Biochemist: The target is a DUF559 domain-containing protein from Phascolarctobacterium: MFNNLSDRATKNFAKKLRRAMTKQEKHLWYDFLQKHRCKWYKQKPIGKYIADFYCGHVKLIVELDGSQHYEDKHAKYDERRTAYFNDLGITVIRFPNNAIDKNFNSVCDEIEKVVSALELIMKT

The starting nanobody, numbered sequentially, is: QLQLVESGGGLVQAGGSMRLSCAASGSIAGYIMGWHRQAPGKQRELVAAIYGGTTGYDDSVKGRFTISRDNTKNTVYLQMNSLKVEDTAVYYCARYDFSYYPRVYWGQGTQVTVSS

Predicted structure:
């Protein structure tokens, strides 16, 4: 009984941590974030949420959304999620998946600009 | 649509001072605001940023430049003291928008020329 519960809990935790990335998340990770000058984490647990990508150097979360446009229910979930991270001193930026598909270099440039600005601010 | 308009640039002798202004058509409170510069043939570089009450500076301007803002006027300032010839560039104001489609908004730029 206890061994089965422990094994099941361990398996569920591993599945949660190994959630399959979308095509766009794989593209951003392997072609930019993994190679970036700052250390990034994919699928990073932070409190009650799992961030798509996290940079601890500047306390920055980057998230990719499957919707190409704002919907009321997605916007409110994103607002609560963002407020939670902001209360922890973490900045959140979001890109739609089609920005990865159509404007990848621009997405990478915007991420770099945000990282650079946050680095400057955090230098006292 | 947000507009940023820089002013206050011009010609100044080395060692002199100059203040740049950036008037925004919308709110600047709660955003990172920055000053970038671009010298001929060089990449645009961030030289100063402000977020809430916290400021940050590139090492090349630290101690000489001061970024500030007046949220009631939606205006960002760059006070530049002890100017050097290498400070010659077009200076751009920027607002970093962290909304759903994050982007950096740019002004048109103002030329600063420092002569010896």
């Amino acid at each position: 009984m206890f061994n089965n519960l422990s094994d099941r809990a361990t398996k569920n935790f591993a599945k949660k941590l190994r959630r399959a990335m979308t095509k766009q998340e794989k593209h951003l990770w392997y072609d930019f974030l993994q190679k970036h000058r700052c250390k990034w984490y994919k699928q990073k647990p932070i409190g009650k949420y799992i961030a798509d990508f996290y940079c601890g150097h500047v306390k920055l979360i980057v998230e990719l959304d499957g919707s190409q446009h704002y919907e009321d229910k997605h916007a409110k979930y994103d607002e609560r999620r963002t407020a939670y991270f902001n209360d922890l001193g973490i900045t959140v930026i979001r890109f739609p998946n089609n920005a990865i598909d159509k404007n990848f270099n621009s997405v990478c440039d915007e991420i770099e600009k945000v990282v650079s600005a946050l680095e400057l601010i955090m230098k006292t | 649509q947000l507009q940023l308009v820089e002013s206050g640039g011009g010609l100044v002798q080395a060692g002199g001072s100059m203040r740049l202004s950036c008037a925004a058509s919308g709110s600047i409170a709660g955003y990172i605001m920055g000053w970038h510069r671009q010298a001929p043939g060089k990449q645009r570089e961030l030289v100063a940023a402000i977020y809430g009450g916290t400021t940050g500076y590139d090492d090349s301007v630290k101690g000489r430049f001061t970024i500030s803002r007046d949220n009631t006027k939606n205006t960002v300032y760059l006070q530049m003291n002890s100017l050097k010839v290498e400070d010659t560039a077009v200076y751009y104001c920027a607002r970093y928008d962290f909304s759903y489609y994050p982007r950096v908004y740019w002004g048109q730029g103002t030329q600063v020329t420092v002569s010896s």

Structural biologist: Structures and effects alike come from a computed assessment of the interface, not from measurement.

Biochemist: The first step is Y96T, in the binder's CDR3. What happens?

Structural biologist: Tyr96 rests against Lys113 and Ala117 on a target helix. The mutation is strongly disfavored by the calculation, and the binder can no longer be placed reliably. Threonine is probably too short to reach that surface.

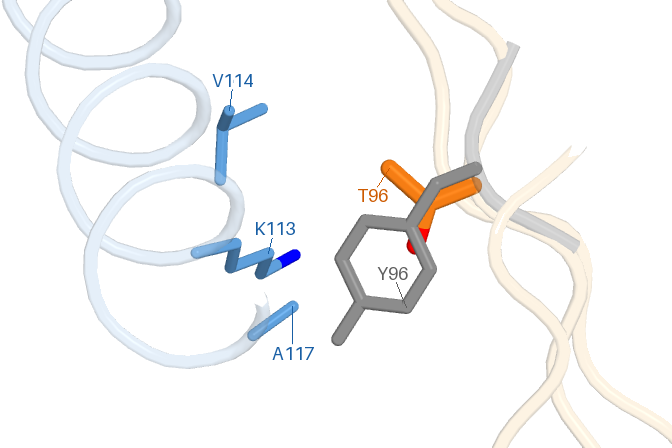
Y96T beside target Lys113, Val114 and Ala117, with the old side chain gray, the new one orange and target residues blue. The close-ups each come from a single predicted structure, whose polar contacts are dashed; the text counts only contacts that most of the models share.

Biochemist: What about A49V, T54K and P102E together?

Structural biologist: In CDR2, Ala49 and Thr54 contact target Ile121, while Pro102 in CDR3 lies on target Ile93 and Phe95. The combination is expected to reduce affinity sharply. No dependable pose emerges. New charges beside hydrophobic residues may be costly, but no single mutation can be blamed.

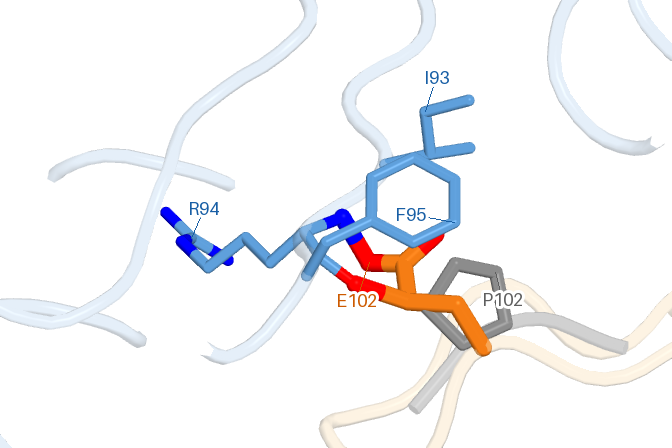
P102E with target Ile93, Arg94 and Phe95.

Biochemist: And T54L, replacing the threonine against target Ile121?

Structural biologist: Predicted affinity is essentially unchanged, so the starting design remains our baseline. Leucine meets the same isoleucine, and its extra hydrophobic surface apparently adds little.

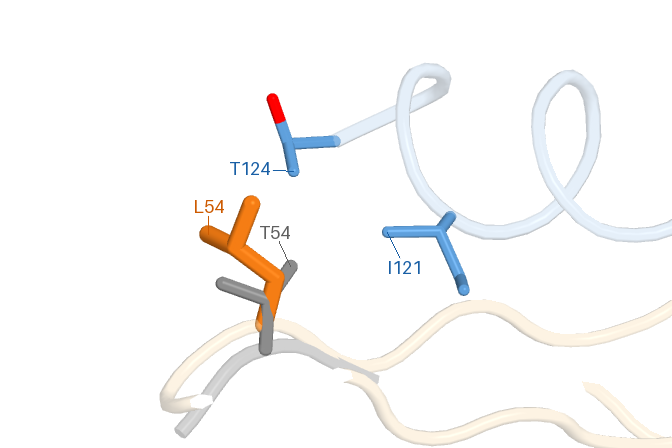
T54L with target Ile121 and Thr124.

Biochemist: What does T55Q do next door?

Structural biologist: Thr55 only grazes target Ile121. The calculation is indifferent to this mutation, and the baseline stays. The glutamine's backbone hydrogen-bonds to target Thr124, with no evident benefit.

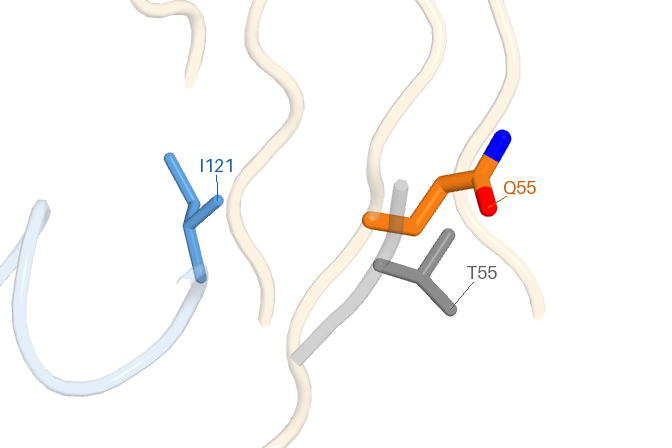
T55Q with target Ile121.

Biochemist: How does T54G fare?

Structural biologist: It removes the side chain resting on target Ile121. This is favored by the calculation and becomes the baseline. Gly54 hardly contacts the isoleucine, so packing doesn't explain the gain. Glycine's backbone freedom may let CDR2 settle in a way that threonine and leucine do not.

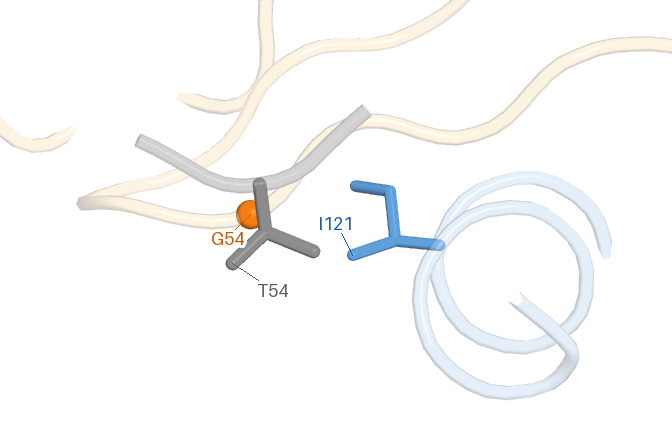
T54G with target Ile121.

Biochemist: With Gly54 in place, what about T55H?

Structural biologist: In this baseline, Thr55 already makes a backbone hydrogen bond to target Thr124. The mutation is expected to leave affinity about the same and isn't kept. Histidine preserves the bond, which seems to need no particular side chain.

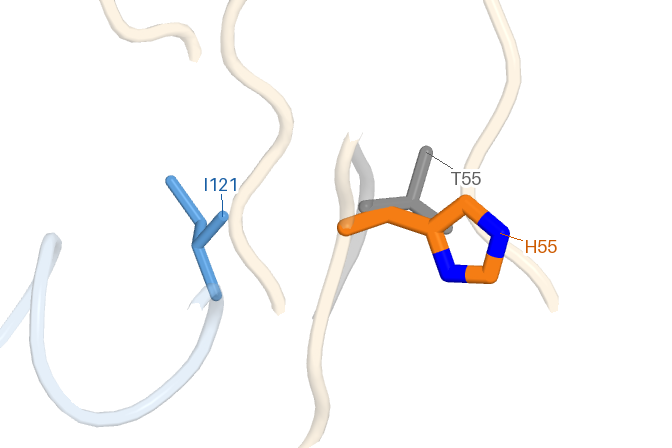
T55H with target Ile121.

Biochemist: Does G56Y change anything?

Structural biologist: Gly56, also in CDR2, brushes target Leu120 and Ile121. A large reduction in affinity is expected from tyrosine. The prediction settles on no clear complex, plausibly because there is no room for a ring so near the helix.

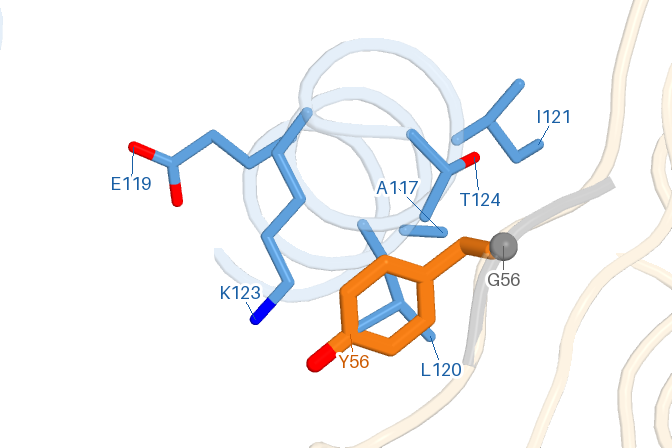
G56Y laid onto the earlier design's pose, near target Ala117, Leu120, Ile121 and Thr124.

Biochemist: And G56F, at that same light contact?

Structural biologist: It too is heavily disfavored by the calculation, again without a trustworthy pose. Phenylalanine lacks tyrosine's hydroxyl, so the likely problem is bulk or the loss of glycine's flexibility. Gly56 stays.

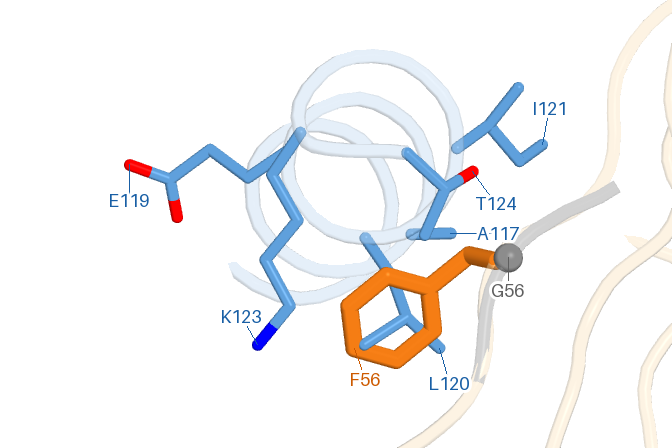
G56F laid onto the earlier design's pose, near target Ala117, Leu120, Ile121 and Thr124.

Biochemist: What does P102E do by itself?

Structural biologist: Pro102 now sits against Ile93, Arg94 and Phe95 on a target strand. Glutamate is expected to reduce affinity greatly, and the binder's placement becomes uncertain. Even with an arginine nearby, this largely hydrophobic patch probably suits a compact, rigid ring better than a flexible acid. That could account for the earlier triple mutant, though it doesn't clear the other two mutations.

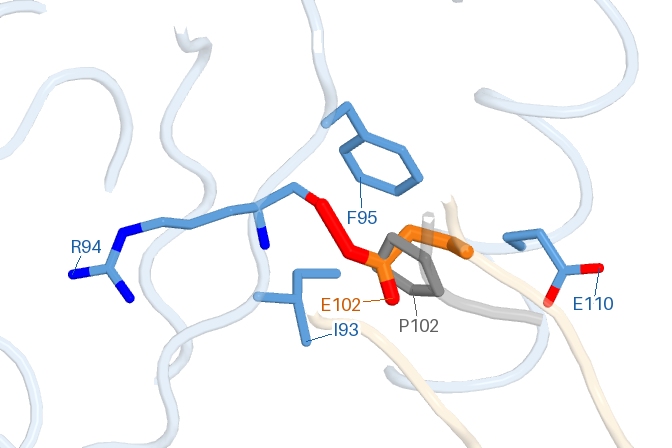
P102E with target Ile93, Arg94, Phe95 and Glu110.

Biochemist: How about Y96L?

Structural biologist: The baseline's Tyr96 spans target Lys113, Val114 and Ala117. The calculation strongly disfavors leucine and offers no reliable arrangement. Hydrophobicity alone seems insufficient, and the tyrosine's reach or flat face may matter.

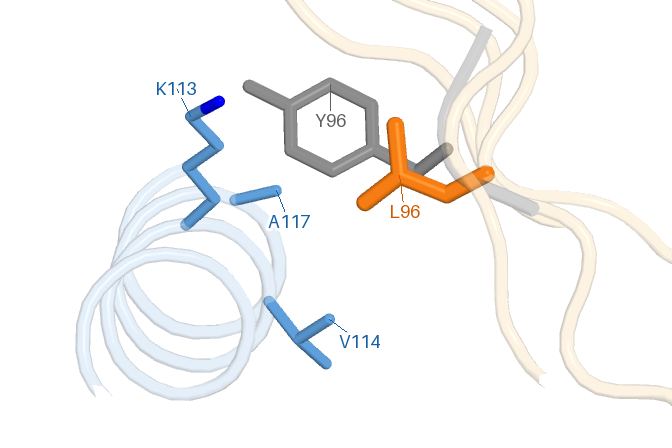
Y96L with target Lys113, Val114 and Ala117.

Biochemist: The next step combines Y96K, Y100G and V104T in CDR3. What follows?

Structural biologist: Tyr96 covers that same helical patch, and Tyr100 skims target Asp65, Lys73, His74 and Arg94. Val104 leans on target Lys113, its backbone hydrogen-bonded to target Glu110. Together the mutations are expected to reduce affinity, so the baseline holds.

Lys96 keeps only the Lys113 contact, Gly100 grazes Arg94, and Thr104 scarcely reaches Glu110. Binder Tyr101 and Pro102 gain packing against Arg94 and Glu110, respectively. Thinner coverage of the helix may be the cost, but the three effects can't be separated here.

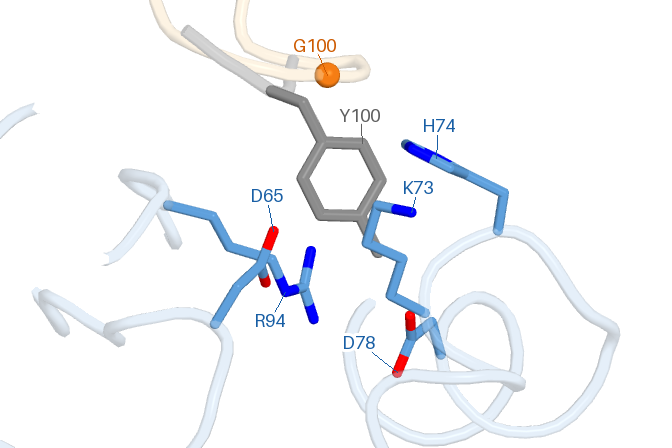
Y100G with target Asp65, Lys73, His74 and Arg94.

Biochemist: What about V104F, at the valine touching target Glu110 and Lys113?

Structural biologist: That is disfavored by the calculation. Phe104 contacts target Glu110, Lys113 and Val114, but the backbone hydrogen bond is gone. The ring may push the binder's main chain out of position, at a cost the added packing doesn't repay.

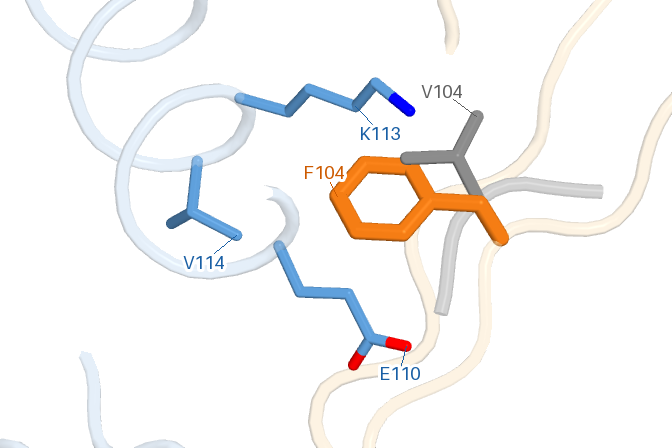
V104F with target Glu110, Lys113 and Val114.

Biochemist: And Y100G alone?

Structural biologist: Tyr100 has only those glancing contacts, including target Arg94. Removing its ring is expected to enhance affinity, and Gly100 joins the baseline. The glycine lightly touches target Arg94, Phe95 and Pro96. Elsewhere, binder Phe98 gains a backbone-to-backbone hydrogen bond with Arg94, and binder Trp106 meets target Lys113. Binder Ile32 and Pro102 lose their packing against target Ala117 and Ile93, respectively. A more pliable CDR3 probably lines up better with the target strand.

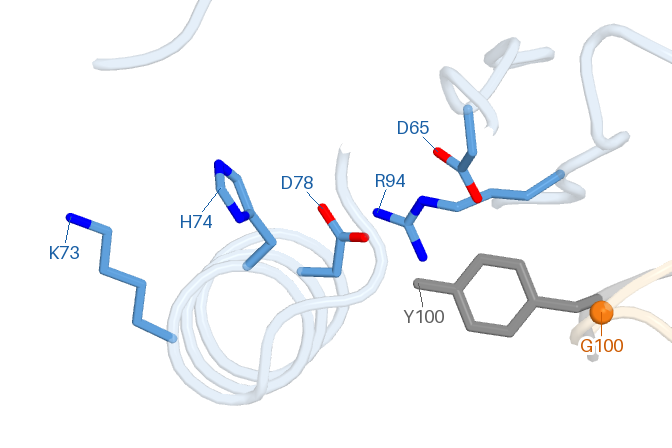
Y100G with target Asp65, Lys73, His74 and Arg94.

Biochemist: What comes of Y57I, D97S and F98K together?

Structural biologist: Tyr57 in CDR2 just reaches target Leu120. In CDR3, Asp97 has no consistent partner, while Phe98 lies on target Thr91 and Ile93 besides bonding to Arg94. The calculation favors the set, and all three are carried forward.

Ile57 makes a backbone hydrogen bond to target Thr124. Ser97 nestles against target Glu110, hydrogen-bonding through both backbone and side chain. Lys98 gives up the ring's packing but keeps the Arg94 bond. Binder Gly100 now also pairs with the Arg94 backbone, and Pro102 reaches target Val107. Swapping an acid for a hydroxyl near Glu110 is a plausible benefit, though this step doesn't isolate it.

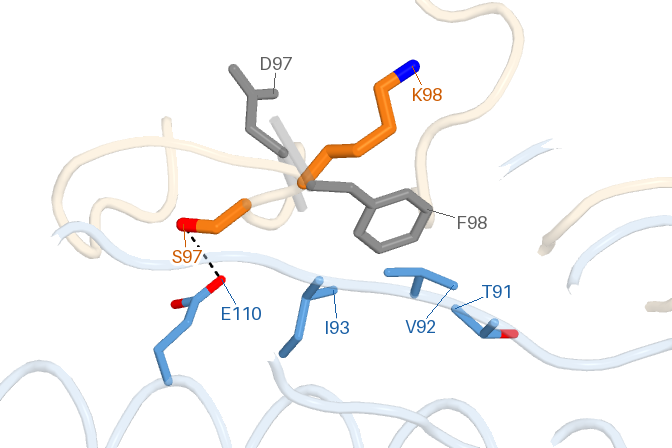
F98K and D97S with target Thr91, Val92, Ile93 and Glu110.

Biochemist: How does P102F compare with that baseline?

Structural biologist: Pro102 is now tucked among target Phe95, Ser106, Val107 and Glu110. Reduced affinity is expected with phenylalanine, so proline stays. Phe102 merely brushes Glu110, and binder Ser97 loses its hold on that glutamate, although framework Leu46 gains contact with target Ser116. The larger ring probably doesn't fit and displaces the loop.

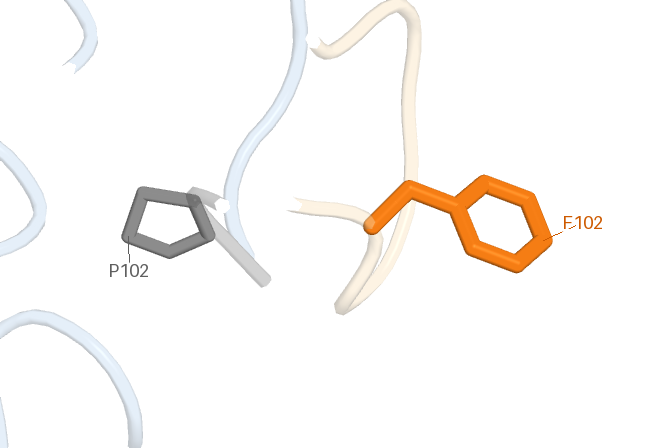
P102F with the old binder laid onto the new pose and no target residue close enough to be drawn.

Biochemist: What about I57A, where the binder's backbone bonds to target Thr124?

Structural biologist: It is neither favored nor disfavored, and Ile57 remains. Ala57 only skims target Leu120 and Thr124, while binder Leu46 picks up target Ser116. Neither the isoleucine nor that bond appears essential.

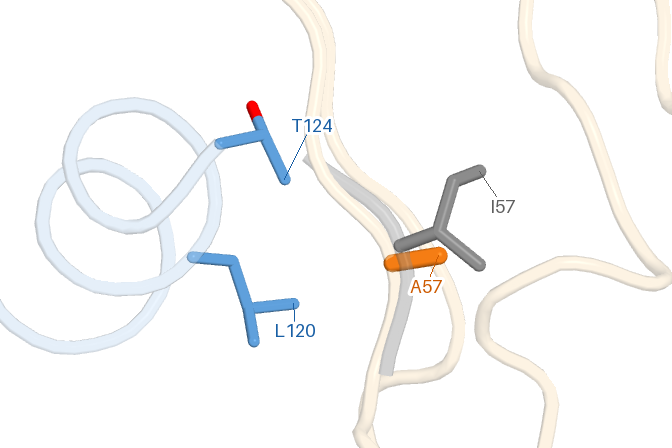
I57A with target Leu120 and Thr124.

Biochemist: And T55M?

Structural biologist: Here Thr55 has faint contacts with target Leu120, Ile121 and Thr124. No real change in affinity is expected, so threonine is retained. Methionine stays just as loosely beside Ile121 and Thr124. Taken with glutamine and histidine, this suggests a tolerant position at the interface's rim.

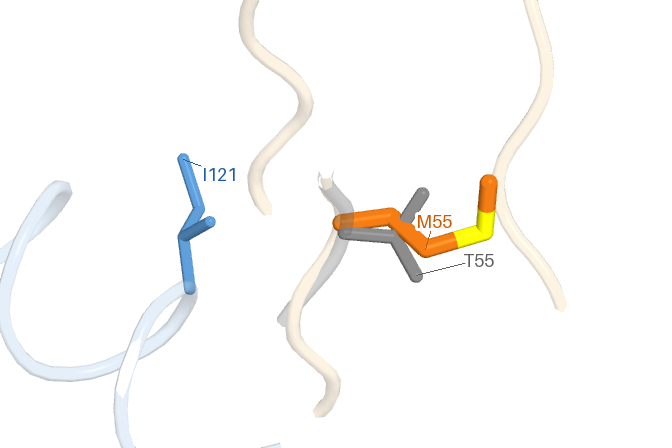
T55M with target Ile121.

Biochemist: What happens with Y96W plus the reversions S97D and K98F?

Structural biologist: Tyr96 covers target Lys113, Val114 and Ala117, Ser97 engages target Glu110, and Lys98 pairs with target Arg94. The calculation rates the combination about level with the baseline, which stands.

Trp96 keeps the helix contacts and adds a hydrogen bond to the Lys113 backbone. Phe98 keeps the Arg94 bond and regains target Thr91 and Ile93, but Asp97 lets go of Glu110. Among other shifts, binder Val104 gains a backbone bond to Glu110 and Gly100 loses its bond to Arg94. Gains and losses may cancel, so tryptophan looks acceptable at least in this company.

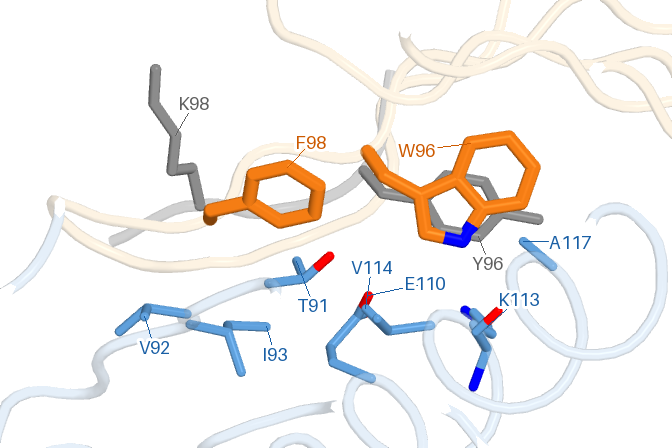
Y96W and K98F with target Thr91, Ile93, Lys113, Val114 and Ala117.

Biochemist: What does V104T do on its own?

Structural biologist: In this baseline, Val104 makes only slight contact with target Glu110 and Lys113. Threonine is expected to enhance affinity and is kept. It hydrogen-bonds to Glu110 through backbone and side chain and rests against Lys113, though binder Tyr51 and Tyr96 lose packing with target Leu118 and Val114, respectively. Threonine is close to valine in shape, so it probably supplies a hydroxyl without crowding.

Both V104T and Y100G are favored singly, which casts suspicion on Y96K in their earlier combination, although the backgrounds differ.

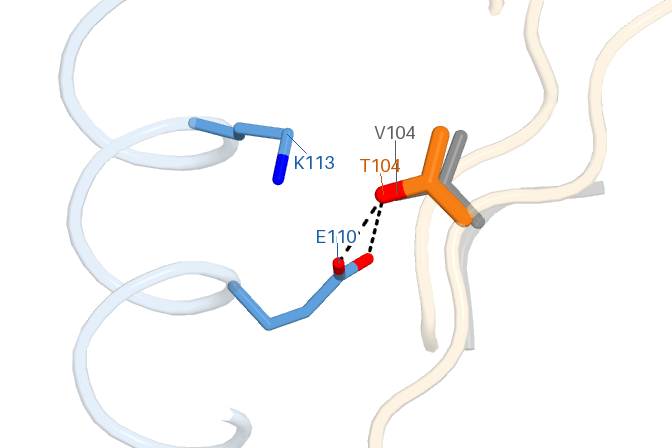
V104T with target Glu110 and Lys113.

Biochemist: Which design comes out best overall?

Structural biologist: The one carrying T54G, Y57I, D97S, F98K, Y100G and V104T. The calculation favors it strongly over the start and predicts its interface with confidence. Its sequence is: QLQLVESGGGLVQAGGSMRLSCAASGSIAGYIMGWHRQAPGKQRELVAAIYGGGTGIDDSVKGRFTISRDNTKNTVYLQMNSLKVEDTAVYYCARYSKSGYPRTYWGQGTQVTVSS

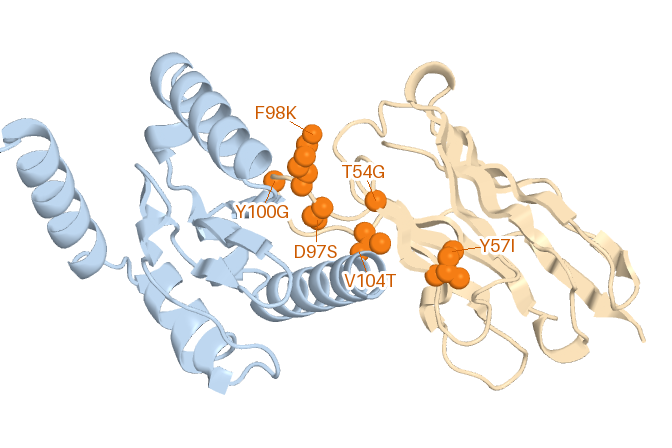
The whole final complex, with the target pale blue, the binder pale orange and side chains that differ from the start as orange spheres.

Biochemist: So what does this target want from a binder?

Structural biologist: The predictions favor a CDR3 that engages both the helix around target Glu110 and the strand around target Arg94. On the helix, that means a large aromatic at binder position 96 against target Lys113 and Ala117, and small hydroxyl side chains at 97 and 104 for Glu110. The evidence is firmer for Thr104, since Ser97 is never tested alone. Along the strand, they favor glycine at 100, backbone hydrogen bonds from 98 and 100, and a compact proline at 102 against target Phe95.

Farther along the helix, binder Leu46 and Ala49 cover the hydrophobic surface of target Ala117, Leu120 and Ile121, and binder Asp59 forms a salt bridge with target Lys123. In CDR2, glycine is preferred at 54 and 56, while 55 and 57 tolerate the replacements tried. The changes to avoid, by these predictions, are aromatic rings at 56, 102 or 104, an acid at 102, and shorter side chains such as threonine or leucine at 96.